Researcher: The target is the plasmid maintenance system killer protein of Terriglobus roseus: MTWARLAINCAAAEQVNLSLTRVALHATVEGVIGSFRHAGLEKFFKSGSKAGIQPAHASRLELQLGVLNAAEGPEDMAVPGWKLHALQGKLRGHYAVSVNGNWRMVFAFDGTDAILVDYSDYH

The starting binder is a nanobody, numbered sequentially along its chain: QVKLEESGGGSVQAGGSLRLSCAASGHIDIFVRYGWFRQVPGKEREGVARILLRFSVIWYADSVRDRFTISQDNAKNTVYLQMNSLKLEDTAIYYCTLKQGYFFRDWPSWRVWGQGTQVTVSS

Where do they meet?

Modeller: Every structure and binding outcome here comes from prediction, with nothing measured. The binder's CDR1 and CDR2 loops cover a hydrophobic patch formed by target L63, V67 and V79. Binder R33, R50 and R111 form salt bridges within an acidic group, target E30, E72, E75 and D76. In CDR3, binder F103 and F104 lie between the target's F44 to G48 stretch and the helix bearing E62.

Researcher: What does F to G at position 104 do?

Modeller: It is predicted to leave binding about unchanged. The ring's packing against target S47, G48 and E62 goes, but the glycine makes a backbone hydrogen bond with target F45, and binder V57 reaches target A78, which may compensate. The starting design remains the incumbent, the best so far.

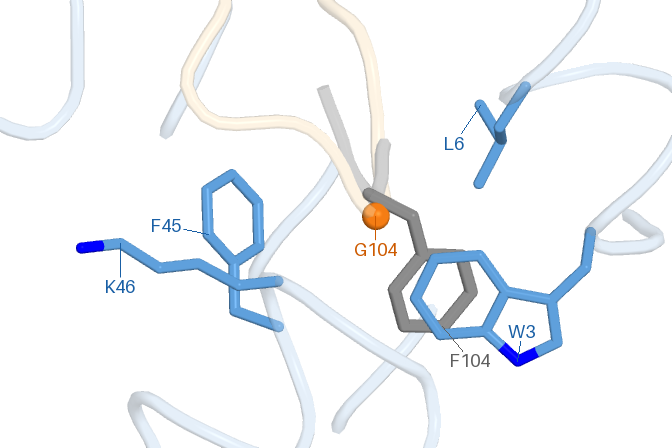
F to G at position 104 near target F45 and K46, with the old side chain gray, the new residue orange and target residues blue. Dashes in these pictures mark polar contacts in a single prediction; some don't hold up in repeat predictions, and the text doesn't count them.

Researcher: What about R to P at position 33, K to S at 99, F to Y at 104 and S to R at 109?

Modeller: This mutant is strongly disfavored by the calculation and has no reliable placement. Binder R33, K99 and S109 all hydrogen-bond to the target backbone in the incumbent. Losing those anchors may matter, though the effects cannot be separated.

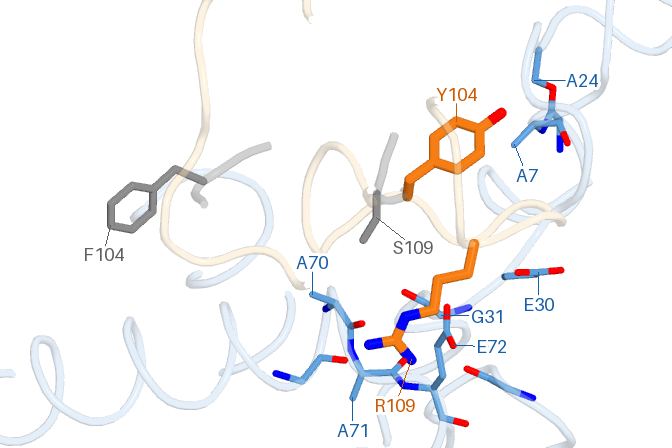
S to R at position 109 and F to Y at 104, with target E30, G31 and A70.

Researcher: And F to L at position 103?

Modeller: That is predicted to boost binding, and the mutant becomes the incumbent. Leucine keeps the packing against target F45, E62 and L65, while trading F44 for G66. Binder R50 adds packing on target D76, and binder R105 gains a backbone hydrogen bond with target K46. A smaller hydrophobic side chain may let the loop sit more comfortably against the helix.

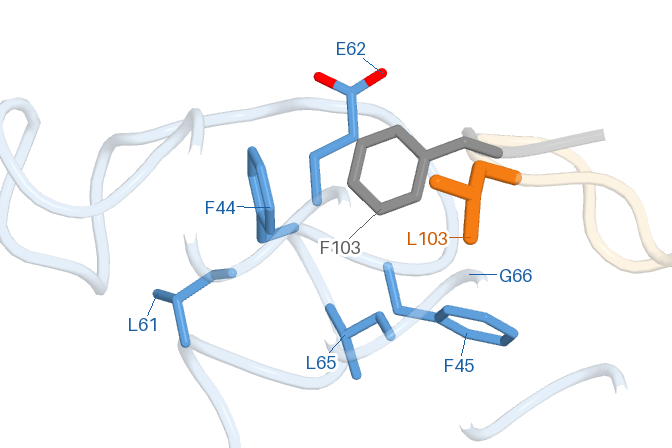
F to L at position 103, with target F44, F45, E62, L65 and G66.

Researcher: How does K to R at position 99 fare?

Modeller: The mutant is predicted to bind worse. Lysine packs against target G31 and A70 and hydrogen-bonds to their backbones, whereas arginine keeps only the bond to G31. The binder shifts, and its CDR2 loses packing against target E75 and D76. The charge is unchanged, so the bulkier tip may fit poorly in this version of the binder.

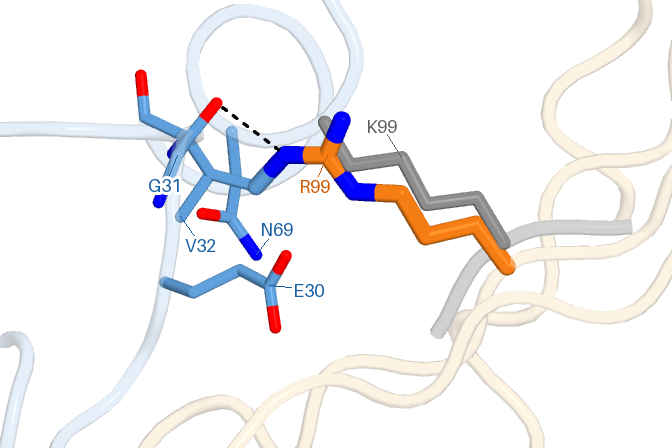
K to R at position 99, with target E30, G31, V32 and N69.

Researcher: Take L to K at position 52, F to L at 104, D to F at 106 and S to Q at 109.

Modeller: Together they are computed to be highly unfavorable, and no dependable pose emerges. Binder L52 rests on target V67, so lysine would bring a charge onto a hydrophobic surface. That is one possible cause, alongside disturbing binder F104's packing and binder S109's hydrogen bonding with target N69.

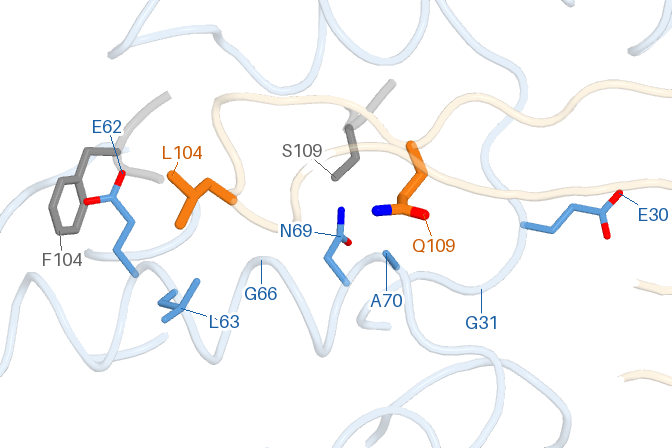
S to Q at position 109 and F to L at 104, with target E62, G66 and N69.

Researcher: What does F to G at position 104 do in the present incumbent?

Modeller: Here it is predicted to diminish binding sharply, leaving the placement uncertain. With leucine at 103, binder F104 covers target F44 as well as S47, G48 and E62. The same substitution is tolerated beside binder F103, which itself touches target F44, so the loop may depend on having an aromatic ring at one of these positions.

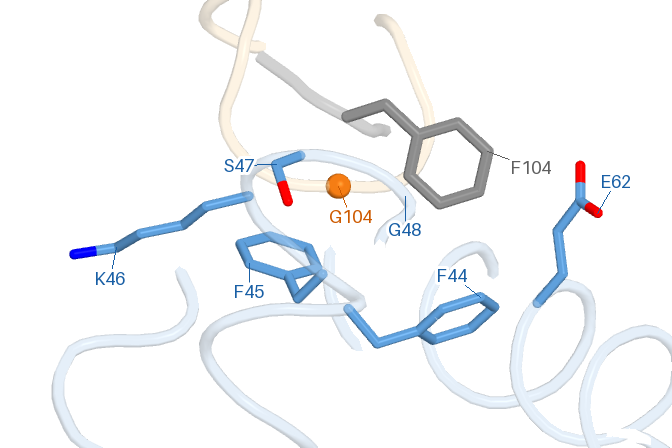
F to G at position 104, with target F44, S47, G48 and E62.

Researcher: How about R to I at position 33, F to Y at 104, S to G at 109 and W to S at 110?

Modeller: This mutant is predicted to bind far worse, with no trustworthy structure to inspect. It removes side chains that hydrogen-bond to target A70 and N69, and adds a hydroxyl to the packed ring at binder position 104. Binder W110 only grazes target E30. No single substitution can be blamed.

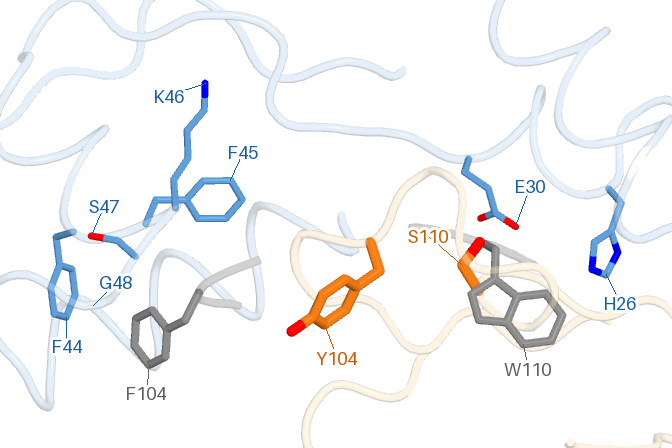
F to Y at position 104 and W to S at 110, with target E30, F44 and F45.

Researcher: And P to S at position 108?

Modeller: The calculation is essentially indifferent, so the incumbent stays. Proline scarcely reaches target I8 and V32, while the serine's backbone hydrogen-bonds to target N69. Binder W107 gains packing on target F45 and K46, but binder R105 loses its backbone bond to K46. These changes may cancel.

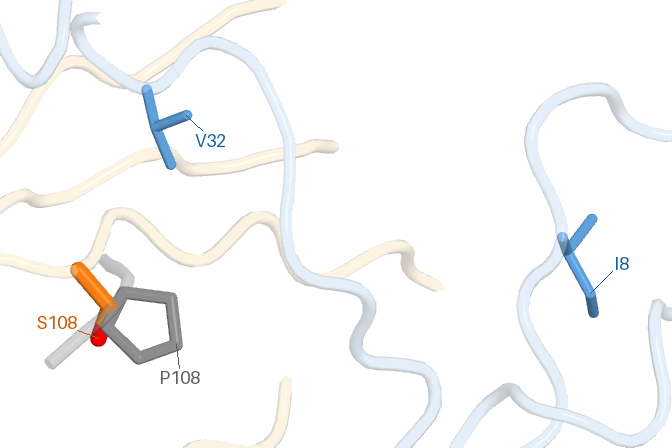
P to S at position 108, with target I8 and V32.

Researcher: What comes of R to V at position 33, L to I at 103, F to G at 104 and R to A at 111?

Modeller: The combination is disfavored by the calculation. The binder adopts another pose, in which its I103 and A111 make no lasting contact, and its V33 and G104 merely brush target A70 and K46, respectively. Losing the salt bridges to target E30 and E72 along with the CDR3 packing plausibly explains the decline.

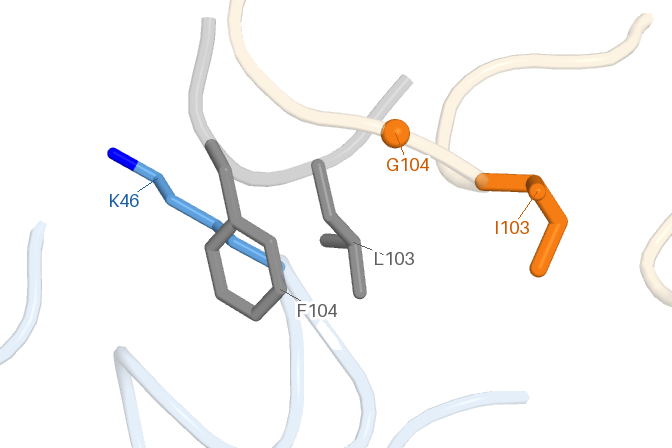
L to I at position 103 and F to G at 104, with target K46.

Researcher: Consider R to W at position 33, R to K at 50, D to N at 106 and R to Y at 111.

Modeller: These are predicted to diminish binding greatly, and the pose is unresolved. The replaced arginines engage target E30, E72, E75 and D76 between them, whereas binder D106 hardly meets target K46. Reduced positive charge facing that acidic surface is a likely contributor, since only position 50 stays basic.

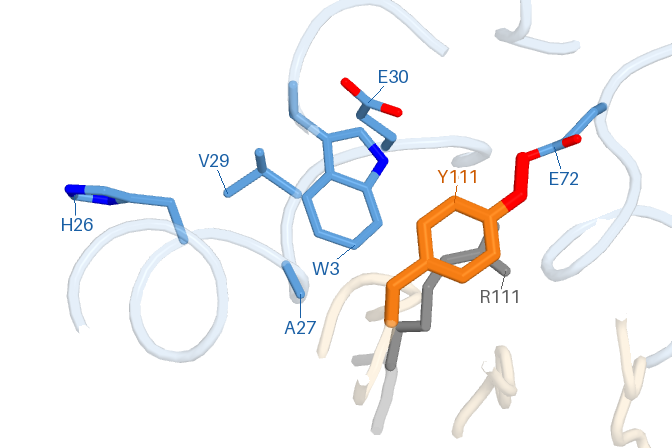
R to Y at position 111, with target H26, E30 and E72.

Researcher: What about F to R at position 31 alone?

Modeller: It is computed to be very unfavorable, with no convincing bound arrangement. The phenylalanine lies against target L63 and G66, where glycine leaves room for a ring to approach the helix. Arginine would probably sacrifice that fit and partly bury a charge.

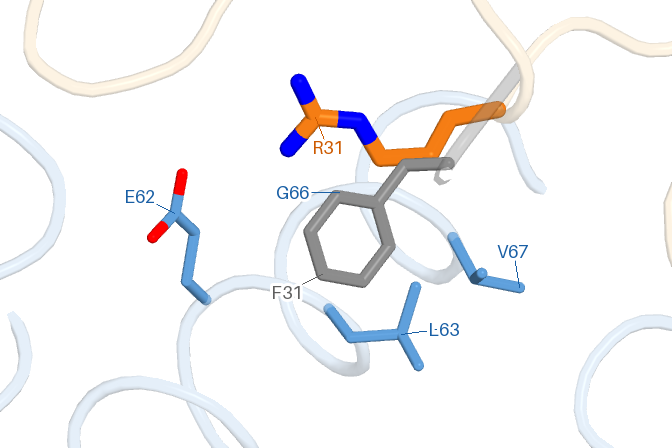
F to R at position 31, with target E62, L63, G66 and V67.

Researcher: And L to F at position 52, F to R at 55, S to Y at 109 and W to F at 110?

Modeller: The calculation heavily disfavors this mutant and cannot place it reliably. Binder F55 normally packs against target L63, V67, V79 and W82, an unlikely home for arginine. Larger side chains at binder positions 52 and 109 could also crowd target V67 and N69, so the cause stays open.

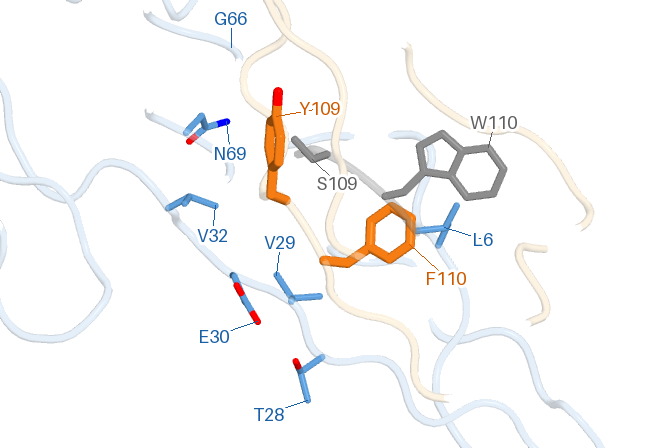
S to Y at position 109 and W to F at 110, with target E30, V32 and N69.

Researcher: What happens with I to R at position 30, W to R at 59, K to R at 99 and L to I at 103?

Modeller: The mutant is predicted to bind better and becomes the incumbent. Binder R30 forms a salt bridge with target E62, where isoleucine has no stable contact. Binder R59 still lies against target E75, and binder I103 against target F45, E62 and L65, though binder R50 loses its packing on target D76. Binder R99, unfavorable alone, now preserves lysine's contacts with target G31 and A70. The new salt bridge may help, but no mutant isolates it.

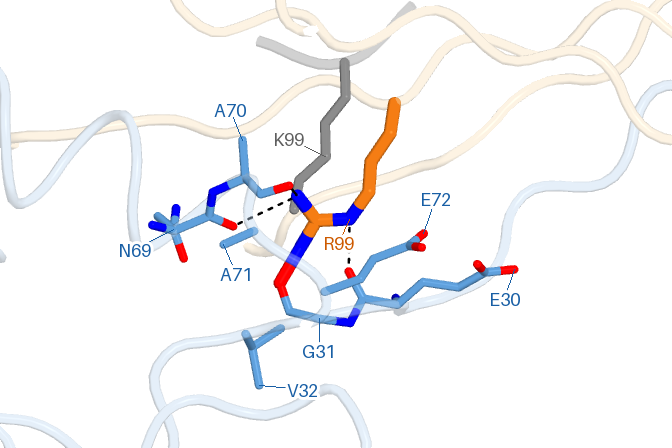
K to R at position 99, with target G31, N69 and A70.

Researcher: Then R to M at position 50, R to Y at 59, R to K at 99 and Y to K at 102?

Modeller: That set is computed to be strongly unfavorable, and its pose is uncertain. Methionine cannot replace binder R50's salt bridges to target E72 and D76, and tyrosine removes a positive charge beside target E75. Weaker charge pairing may be responsible, although the substitutions at 99 and 102, near target A70 and N69, could contribute.

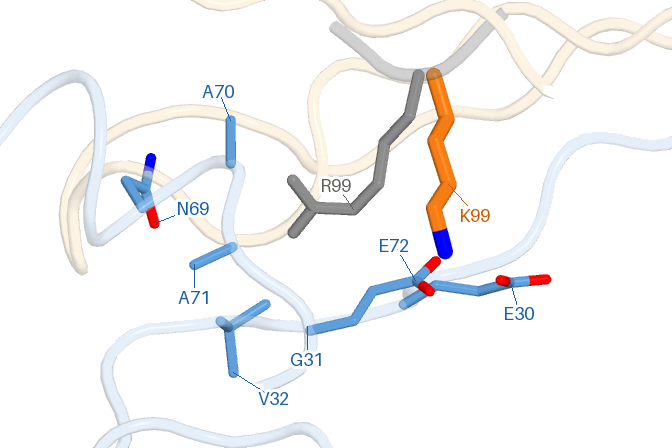
R to K at position 99, with target G31, A70 and E72.

Researcher: And G to A at position 101?

Modeller: This is predicted to boost binding greatly, making the mutant the incumbent. Glycine only skims target N69, while alanine packs against both N69 and A70. The added methyl probably fills a small gap, and it may also restrain the loop.

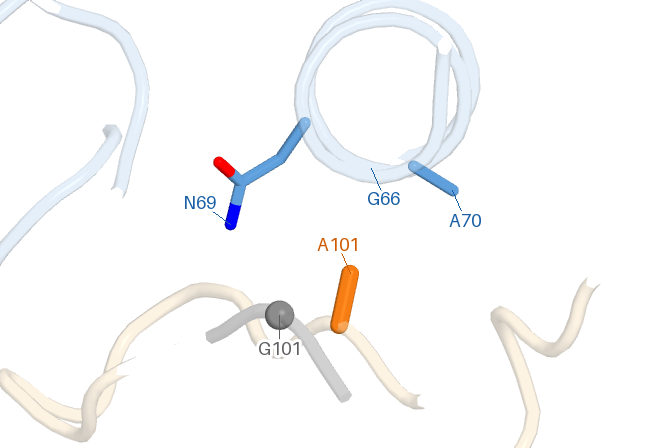
G to A at position 101, with target G66, N69 and A70.

Researcher: Which design is best overall?

Modeller: That incumbent, which is predicted to bind far better than the start, with a confidently modelled interface. It carries R30, R59, R99, A101 and I103: QVKLEESGGGSVQAGGSLRLSCAASGHIDRFVRYGWFRQVPGKEREGVARILLRFSVIRYADSVRDRFTISQDNAKNTVYLQMNSLKLEDTAIYYCTLRQAYIFRDWPSWRVWGQGTQVTVSS

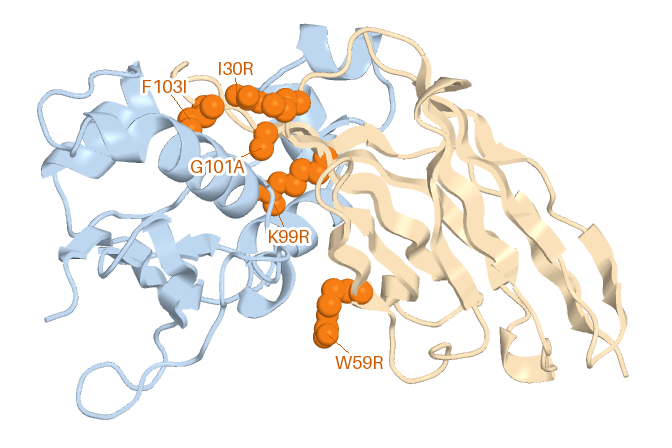
The whole final complex, with the target pale blue, the binder pale orange and side chains that differ from the start as orange spheres.

Researcher: So what does this target want from a binder?

Modeller: The predictions favor hydrophobic packing bordered by positive charge. Binder F31, L52 and F55 cover the patch around target L63 and V67. In CDR3, the favored arrangement is alanine at 101 against target N69 and A70, a branched aliphatic residue at 103 against target F45 and L65, and phenylalanine at 104 beside target F44. Binder arginines at 30, 33, 50, 59 and 111 face the target's acidic residues, and binder S109 offers a small polar residue near the target backbone, though support for these comes only from contacts and combined substitutions.

The predictions argue against putting charge on the hydrophobic patch, stripping arginines from opposite the acidic surface, or removing the ring at 104 once 103 is aliphatic. Position 99 suits a long basic side chain near target A70, with arginine's fit apparently depending on the substitutions that accompany it.